Q: What are the two sequences?

A: The target is a RelE/StbE family mRNA interferase toxin from Verrucomicrobiota: MSQATEIYSREFDSVFLKLPPRIRELVEAKIRDLGSHLADFPHRRLKGRSEYRLRAGDYRIIYEFDRARNILYLIAIGHRREVYR

The starting design is a 92-residue minibinder: SEKVERARALLKELREVSAKISPSGSADKEANGLFLSLARNIERLLSGDYKRAIAQLKKQLEALKASSSYVKEYQEEAIKLAEKVIEEFEAQ

Here is the predicted structure of the unmutated complex.
Amino acid sequence: MSQATEIYSREFDSVFLKLPPRIRELVEAKIRDLGSHLADFPHRRLKGRSEYRLRAGDYRIIYEFDRARNILYLIAIGHRREVYR
Amino acid sequence: SEKVERARALLKELREVSAKISPSGSADKEANGLFLSLARNIERLLSGDYKRAIAQLKKQLEALKASSSYVKEYQEEAIKLAEKVIEEFEAQ
Repeated sequence: MSQATEIYSREFDSVFLKLPPRIRELVEAKIRDLGSHLADFPHRRLKGRSEYRLRAGDYRIIYEFDRARNILYLIAIGHRREVYR
Repeated sequence: SEKVERARALLKELREVSAKISPSGSADKEANGLFLSLARNIERLLSGDYKRAIAQLKKQLEALKASSSYVKEYQEEAIKLAEKVIEEFEAQ
């Protein structure tokens, strides 16, 4: 499957741009990997929610996706103590 | 250079459009997200990350053209400007 189209939320973008450069690079690498195989990625759903979580070091990326359209929606990102578990 | 100035003009326009869209439903969230995503990849383009930026810009433009809830007054101009910017940077 080809690389997914990345669509960012305002909430994700505002936090991402303030992250340290090394963390931004890690987050981008994790998003790229996730988006390269959306169909067979071991998605971890948030308890009681429709969204999923992806670990990037001490940060959590909150996302949704549309498998048929090959789209990855980046919803939120934050430190693991401050975002959903 | 003129392509760099055109890319900066596009970036400003995308940010202004995105700032005016207040998501009230899933369609508005996707439209807002597409403008933010285009802007993100114009920033990558301007920082020298051409290959990944161009690939995502092309996909995001396809999604924008297919969107039924895009704000029409910006769609044609933003698309034309983005296509020109991609063409100019891809020719490098």

Q: Where do they meet?

A: The binder's second and third helices lie against the target's strand from Thr5 to Tyr8. Around it are target Arg10, Asp13, Phe16, Glu28, Arg32 and Arg69 in helices, and Ile71 and Tyr73 in a strand. All structures and effects here come from computation, with nothing measured in a lab.

Q: Binder Leu36, in the second helix, rests against target Ser9 and Arg10. Which way does predicted binding move with L36I?

A: Upward, making this the best design so far. Ile36 packs against target Arg10 and Asp13, and binder Asn32 gains a hydrogen bond to Arg10. Branching nearer the backbone may suit this surface.

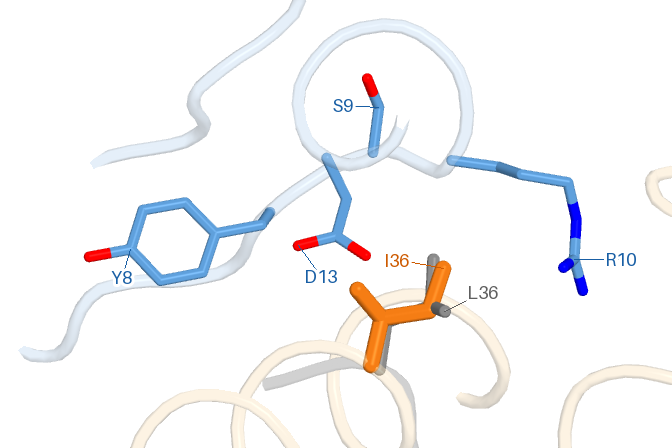
L36I near target Tyr8, Ser9, Arg10 and Asp13, with the old side chain gray, the new one orange and target residues blue. Here and below, any dashes link polar atoms that lie close in one sampled model; the description keeps to bonds found in a majority of the models.

Q: Next door, Ser37 touches target Tyr8 and hydrogen-bonds to its backbone. Would dropping S37Y mean missing a better binder?

A: No, predicted binding declines sharply. No reliable pose emerges, probably because a ring cannot fit so close to the strand.

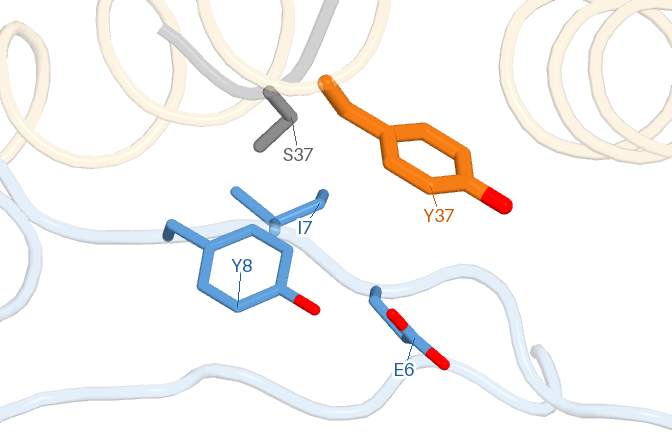
S37Y with target Glu6, Ile7 and Tyr8.

Q: Binder Arg40, a turn along, lies against target Tyr8 and Phe16 and forms a salt bridge with Asp13. Does R40M favor or disfavor binding?

A: Neither; the prediction is about the same, and Arg40 stays. Methionine packs against all three, while binder Arg15 picks up a salt bridge to Asp13, which may compensate for the lost charge.

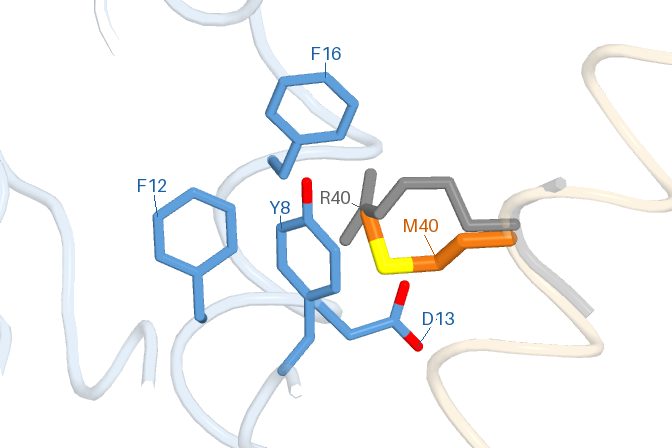
R40M with target Tyr8, Phe12, Asp13 and Phe16.

Q: Leu34, in the same binder helix, packs against target Ile7. Is binding worse or better with L34Q?

A: Far worse in the prediction, with no dependable placement of the binder. A polar amide is presumably a poor partner for isoleucine's hydrocarbon side chain.

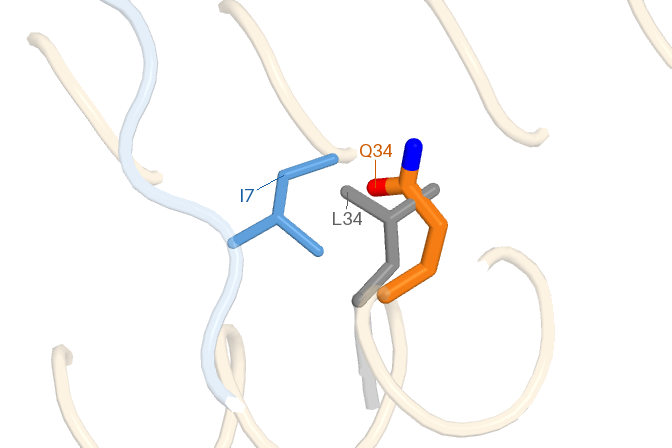
L34Q beside target Ile7.

Q: In the binder's third helix, Gln56 touches target Glu6 and hydrogen-bonds to the backbone of Ala4 and Glu6. Where does Q56K take binding?

A: Steeply downward, by prediction, leaving the pose uncertain. Glutamine's amide both donates and accepts hydrogen bonds, which suits an exposed strand edge; lysine only donates.

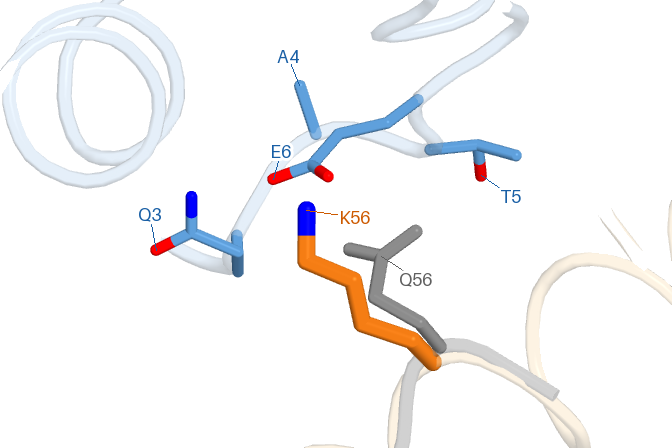
Q56K, laid onto the earlier design's pose, with target Gln3, Ala4, Thr5 and Glu6.

Q: Ser18, in the binder's first helix, makes a backbone hydrogen bond with target Arg10. Would skipping S18T lose an improvement?

A: No, predicted binding declines. That bond survives, but binder Asn32 loses its own to Arg10. Elsewhere, binder Ile36 gains contact with target Tyr8, and binder Arg40 and Arg52 gain salt bridges to Glu28 and Glu6 respectively, so the contacts don't clearly explain the decline.

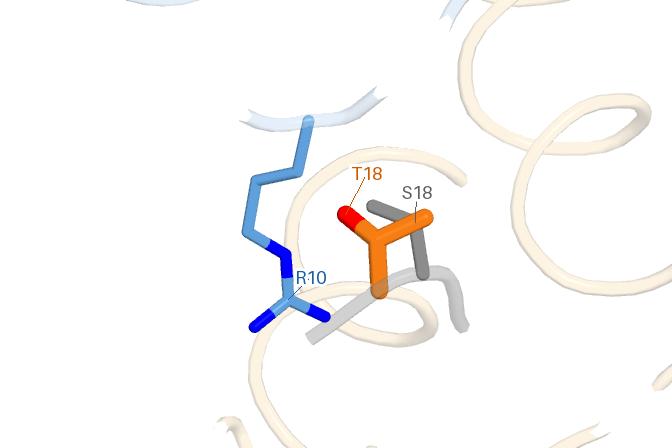
S18T beside target Arg10.

Q: One variant combines L34P and Q56E, replacing the leucine on target Ile7 and the glutamine bonded to the target's backbone. Does the pair favor binding?

A: It strongly disfavors predicted binding, and no convincing complex forms. Proline may disrupt the helix, and glutamate may repel target Glu6, but their effects cannot be separated.

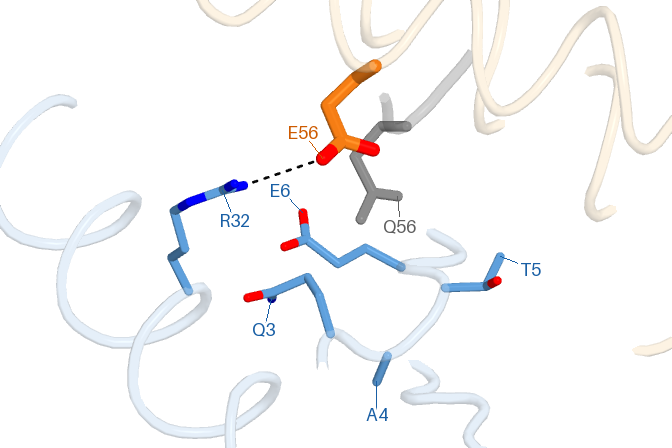
Q56E, from the double variant, with target Gln3, Ala4, Thr5, Glu6 and Arg32.

Q: Is binding worse or better with Q56R, which puts arginine where glutamine bonds to target Ala4 and Glu6?

A: Much worse, as modelled, without a trustworthy pose. Arginine could in principle pair with Glu6, but it is bulkier and probably cannot reproduce the amide's backbone bonds.

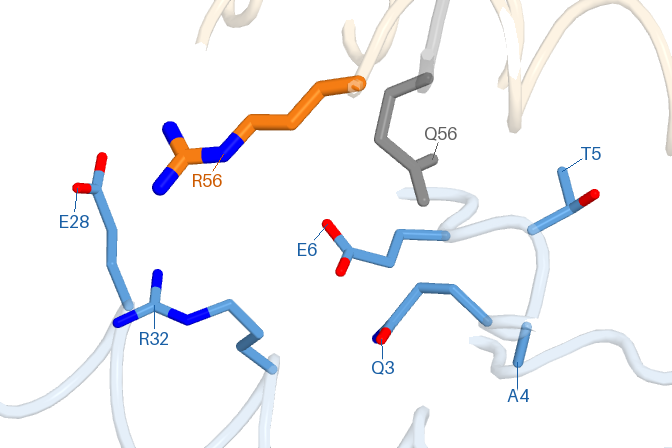
Q56R with target Ala4, Thr5, Glu6, Glu28 and Arg32.

Q: Binder Glu30, in the second helix, touches target Ile7 and forms a salt bridge with Arg69. Which direction does binding go with E30D?

A: Downward in the prediction. Asp30 only grazes target Arg69 and Tyr73, although binder Ile36 gains contact with Tyr8. The charge is unchanged, so the likely problem is shorter reach.

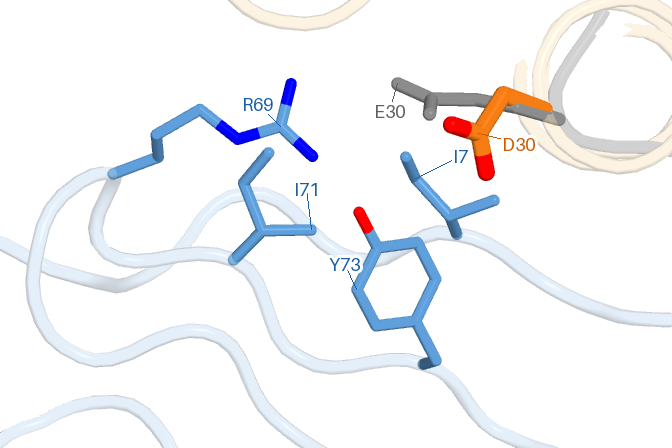
E30D with target Ile7, Arg69, Ile71 and Tyr73.

Q: S37H replaces the serine bonded to target Tyr8's backbone. Would leaving it out mean missing a better binder?

A: No, computed binding falls a long way, and the docking is unreliable. Histidine can hydrogen-bond, but like tyrosine it is probably too large here.

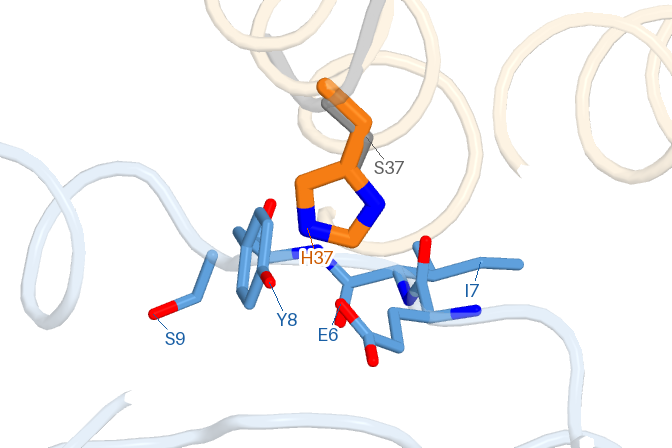
S37H, laid onto the earlier design's pose, with target Glu6, Ile7, Tyr8 and Ser9.

Q: Gly33, in the binder's second helix, just brushes target Ile7 and Tyr8. Comment on whether G33V favors binding.

A: It heavily disfavors predicted binding, with no credible pose. Glycine's lack of a side chain probably lets the helix approach the strand closely, whereas valine would push them apart.

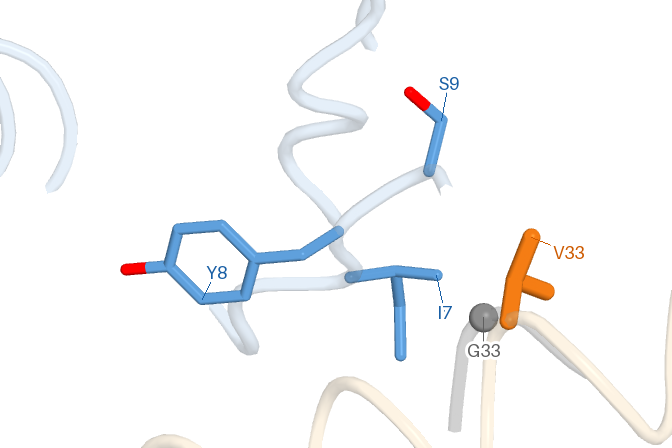
G33V with target Ile7, Tyr8 and Ser9.

Q: Binder Gln60, a turn beyond Gln56, also hydrogen-bonds to target Glu6's backbone. Is binding worse or better with Q60E?

A: Far worse, according to the prediction, which finds no firm arrangement. Glutamate keeps the shape but loses the amide's hydrogen-bond donor and brings negative charge near Glu6; either could matter.

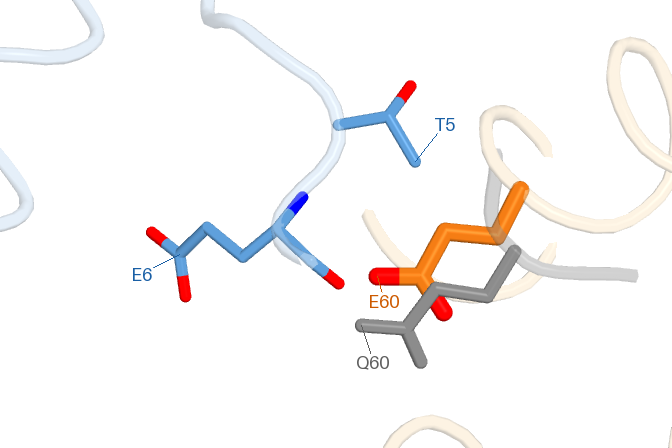
Q60E, laid onto the earlier design's pose, with target Thr5 and Glu6.

Q: How does binding move with L34E, at the leucine that covers target Ile7?

A: Predicted binding drops sharply, and the binder's placement is in doubt. As with glutamine, the likely cause is a polar group replacing a hydrophobic contact.

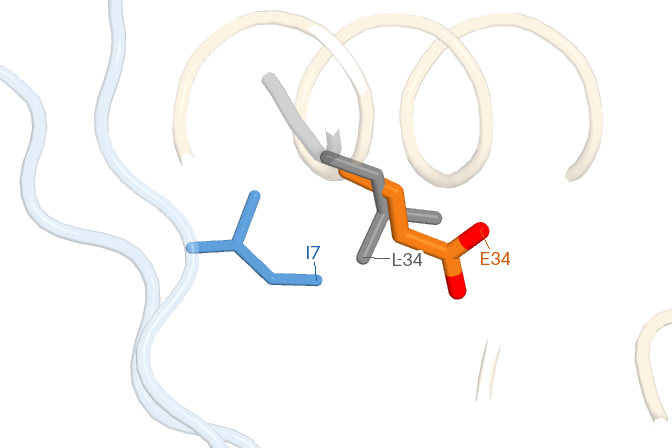
L34E beside target Ile7.

Q: Q56H puts a ring where glutamine meets the backbone of target Ala4 and Glu6. Would discarding it lose an improvement?

A: No, binding is expected to be much weaker, and no pose is dependable. Histidine can donate and accept, so glutamine's length and geometry seem to matter too.

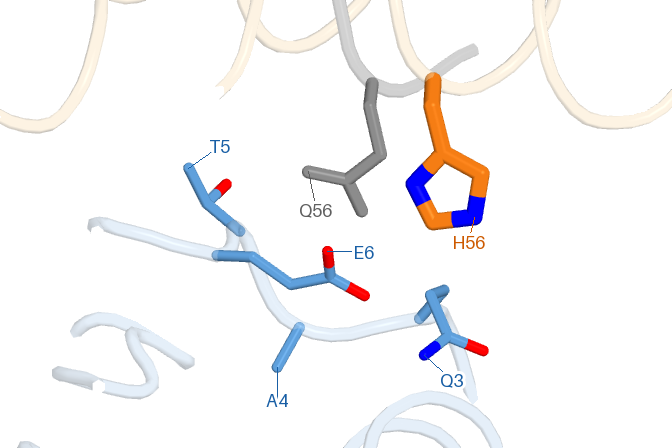
Q56H with target Gln3, Ala4, Thr5 and Glu6.

Q: Binder Arg52, in the third helix, lies against target Arg32, another positive residue. Does R52Y favor or disfavor binding?

A: It favors predicted binding and becomes the best design so far. Tyr52 packs against target Gln3, Glu6 and Arg32, hydrogen-bonding to the first two. Binder Asp49 and Arg40 gain salt bridges to target Arg32 and Glu28 respectively. Relieved repulsion and added packing plausibly outweigh the costs: binder Arg44 now sits near Arg32, Asn32 loses its bond to target Arg10, and Lys59 stops packing on Gln3.

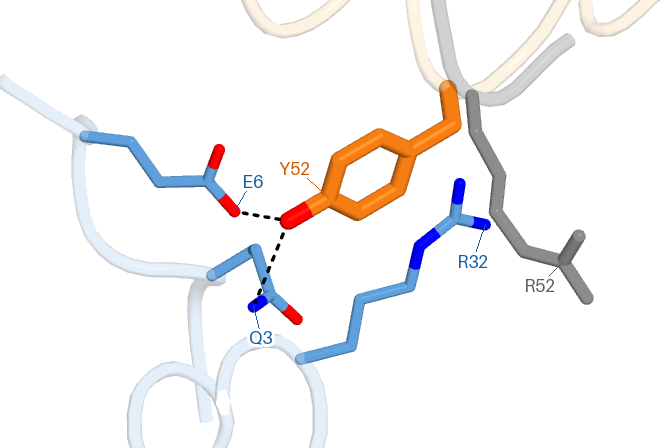
R52Y with target Gln3, Glu6 and Arg32.

Q: Is binding worse or better with Q60K, which replaces the amide bonded to target Glu6's backbone?

A: Far worse by prediction, with no settled pose. Both charges fare badly here, suggesting that the neutral amide itself is what fits.

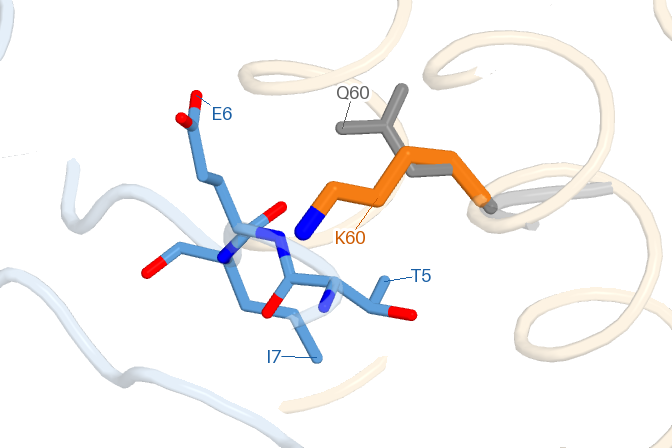
Q60K, laid onto the earlier design's pose, with target Thr5, Glu6 and Ile7.

Q: Binder Tyr50 and Ala63, both in the third helix, have no consistent contact with the target. Which way does binding move with Y50K and A63L together?

A: Upward in the prediction, so both join the best design so far. Lys50 still makes no lasting contact, while Leu63 reaches target Thr5 and Ile71. That hydrophobic packing is a plausible reason, though neither mutation is tested alone.

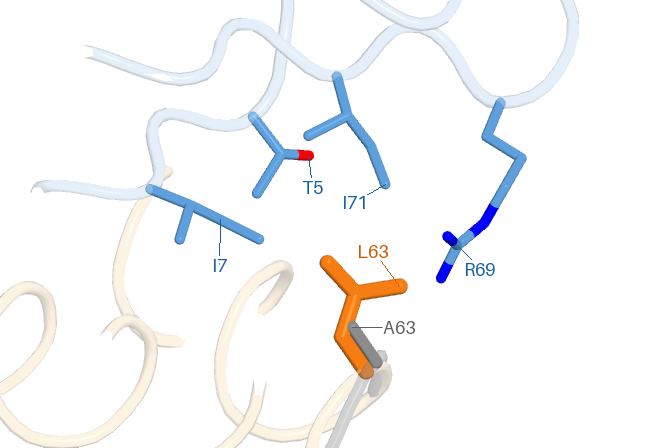
A63L with target Thr5, Ile7, Arg69 and Ile71.

Q: Binder Leu63 now sits on target Thr5 and Ile71. Would dropping L63F mean missing a better binder?

A: No, predicted binding declines. Phenylalanine keeps both contacts and adds target Ile7, so lost contacts don't explain it. The rigid ring may fit less comfortably than leucine.

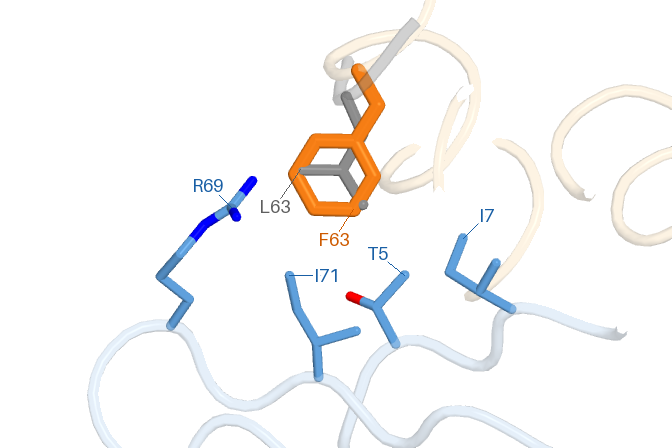
L63F with target Thr5, Ile7, Arg69 and Ile71.

Q: Which design is best overall?

A: The one carrying L36I, Y50K, R52Y and A63L, with a confidently modelled interface and far better predicted binding than the start: SEKVERARALLKELREVSAKISPSGSADKEANGLFISLARNIERLLSGDKKYAIAQLKKQLELLKASSSYVKEYQEEAIKLAEKVIEEFEAQ

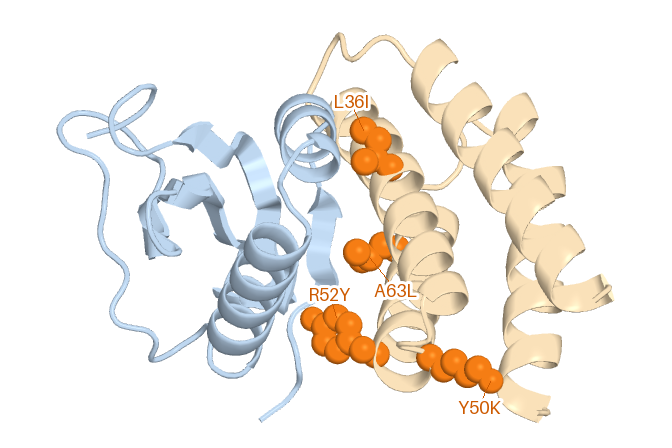
The final complex, with the target pale blue, the binder pale orange and side chains that differ from the start as orange spheres.

Q: What does this target want from a binder?

A: The predictions favor a close fit along its strand, with small residues at binder positions 33 and 37 and glutamines at 56 and 60 to hydrogen-bond with the backbone. They favor aliphatic side chains around that: Leu34 on target Ile7, Ile36 against Tyr8, Arg10 and Asp13, and probably Leu63 on Thr5 and Ile71. Binder position 30 needs glutamate's reach to target Arg69, position 52 prefers tyrosine to arginine beside target Arg32, and position 18 prefers serine to threonine. Position 40 accepts arginine or methionine.

The changes to avoid, on these predictions, are bulk at binder positions 33 and 37, polar groups at 34, charges or histidine at 56, charges at 60, and phenylalanine in place of Leu63.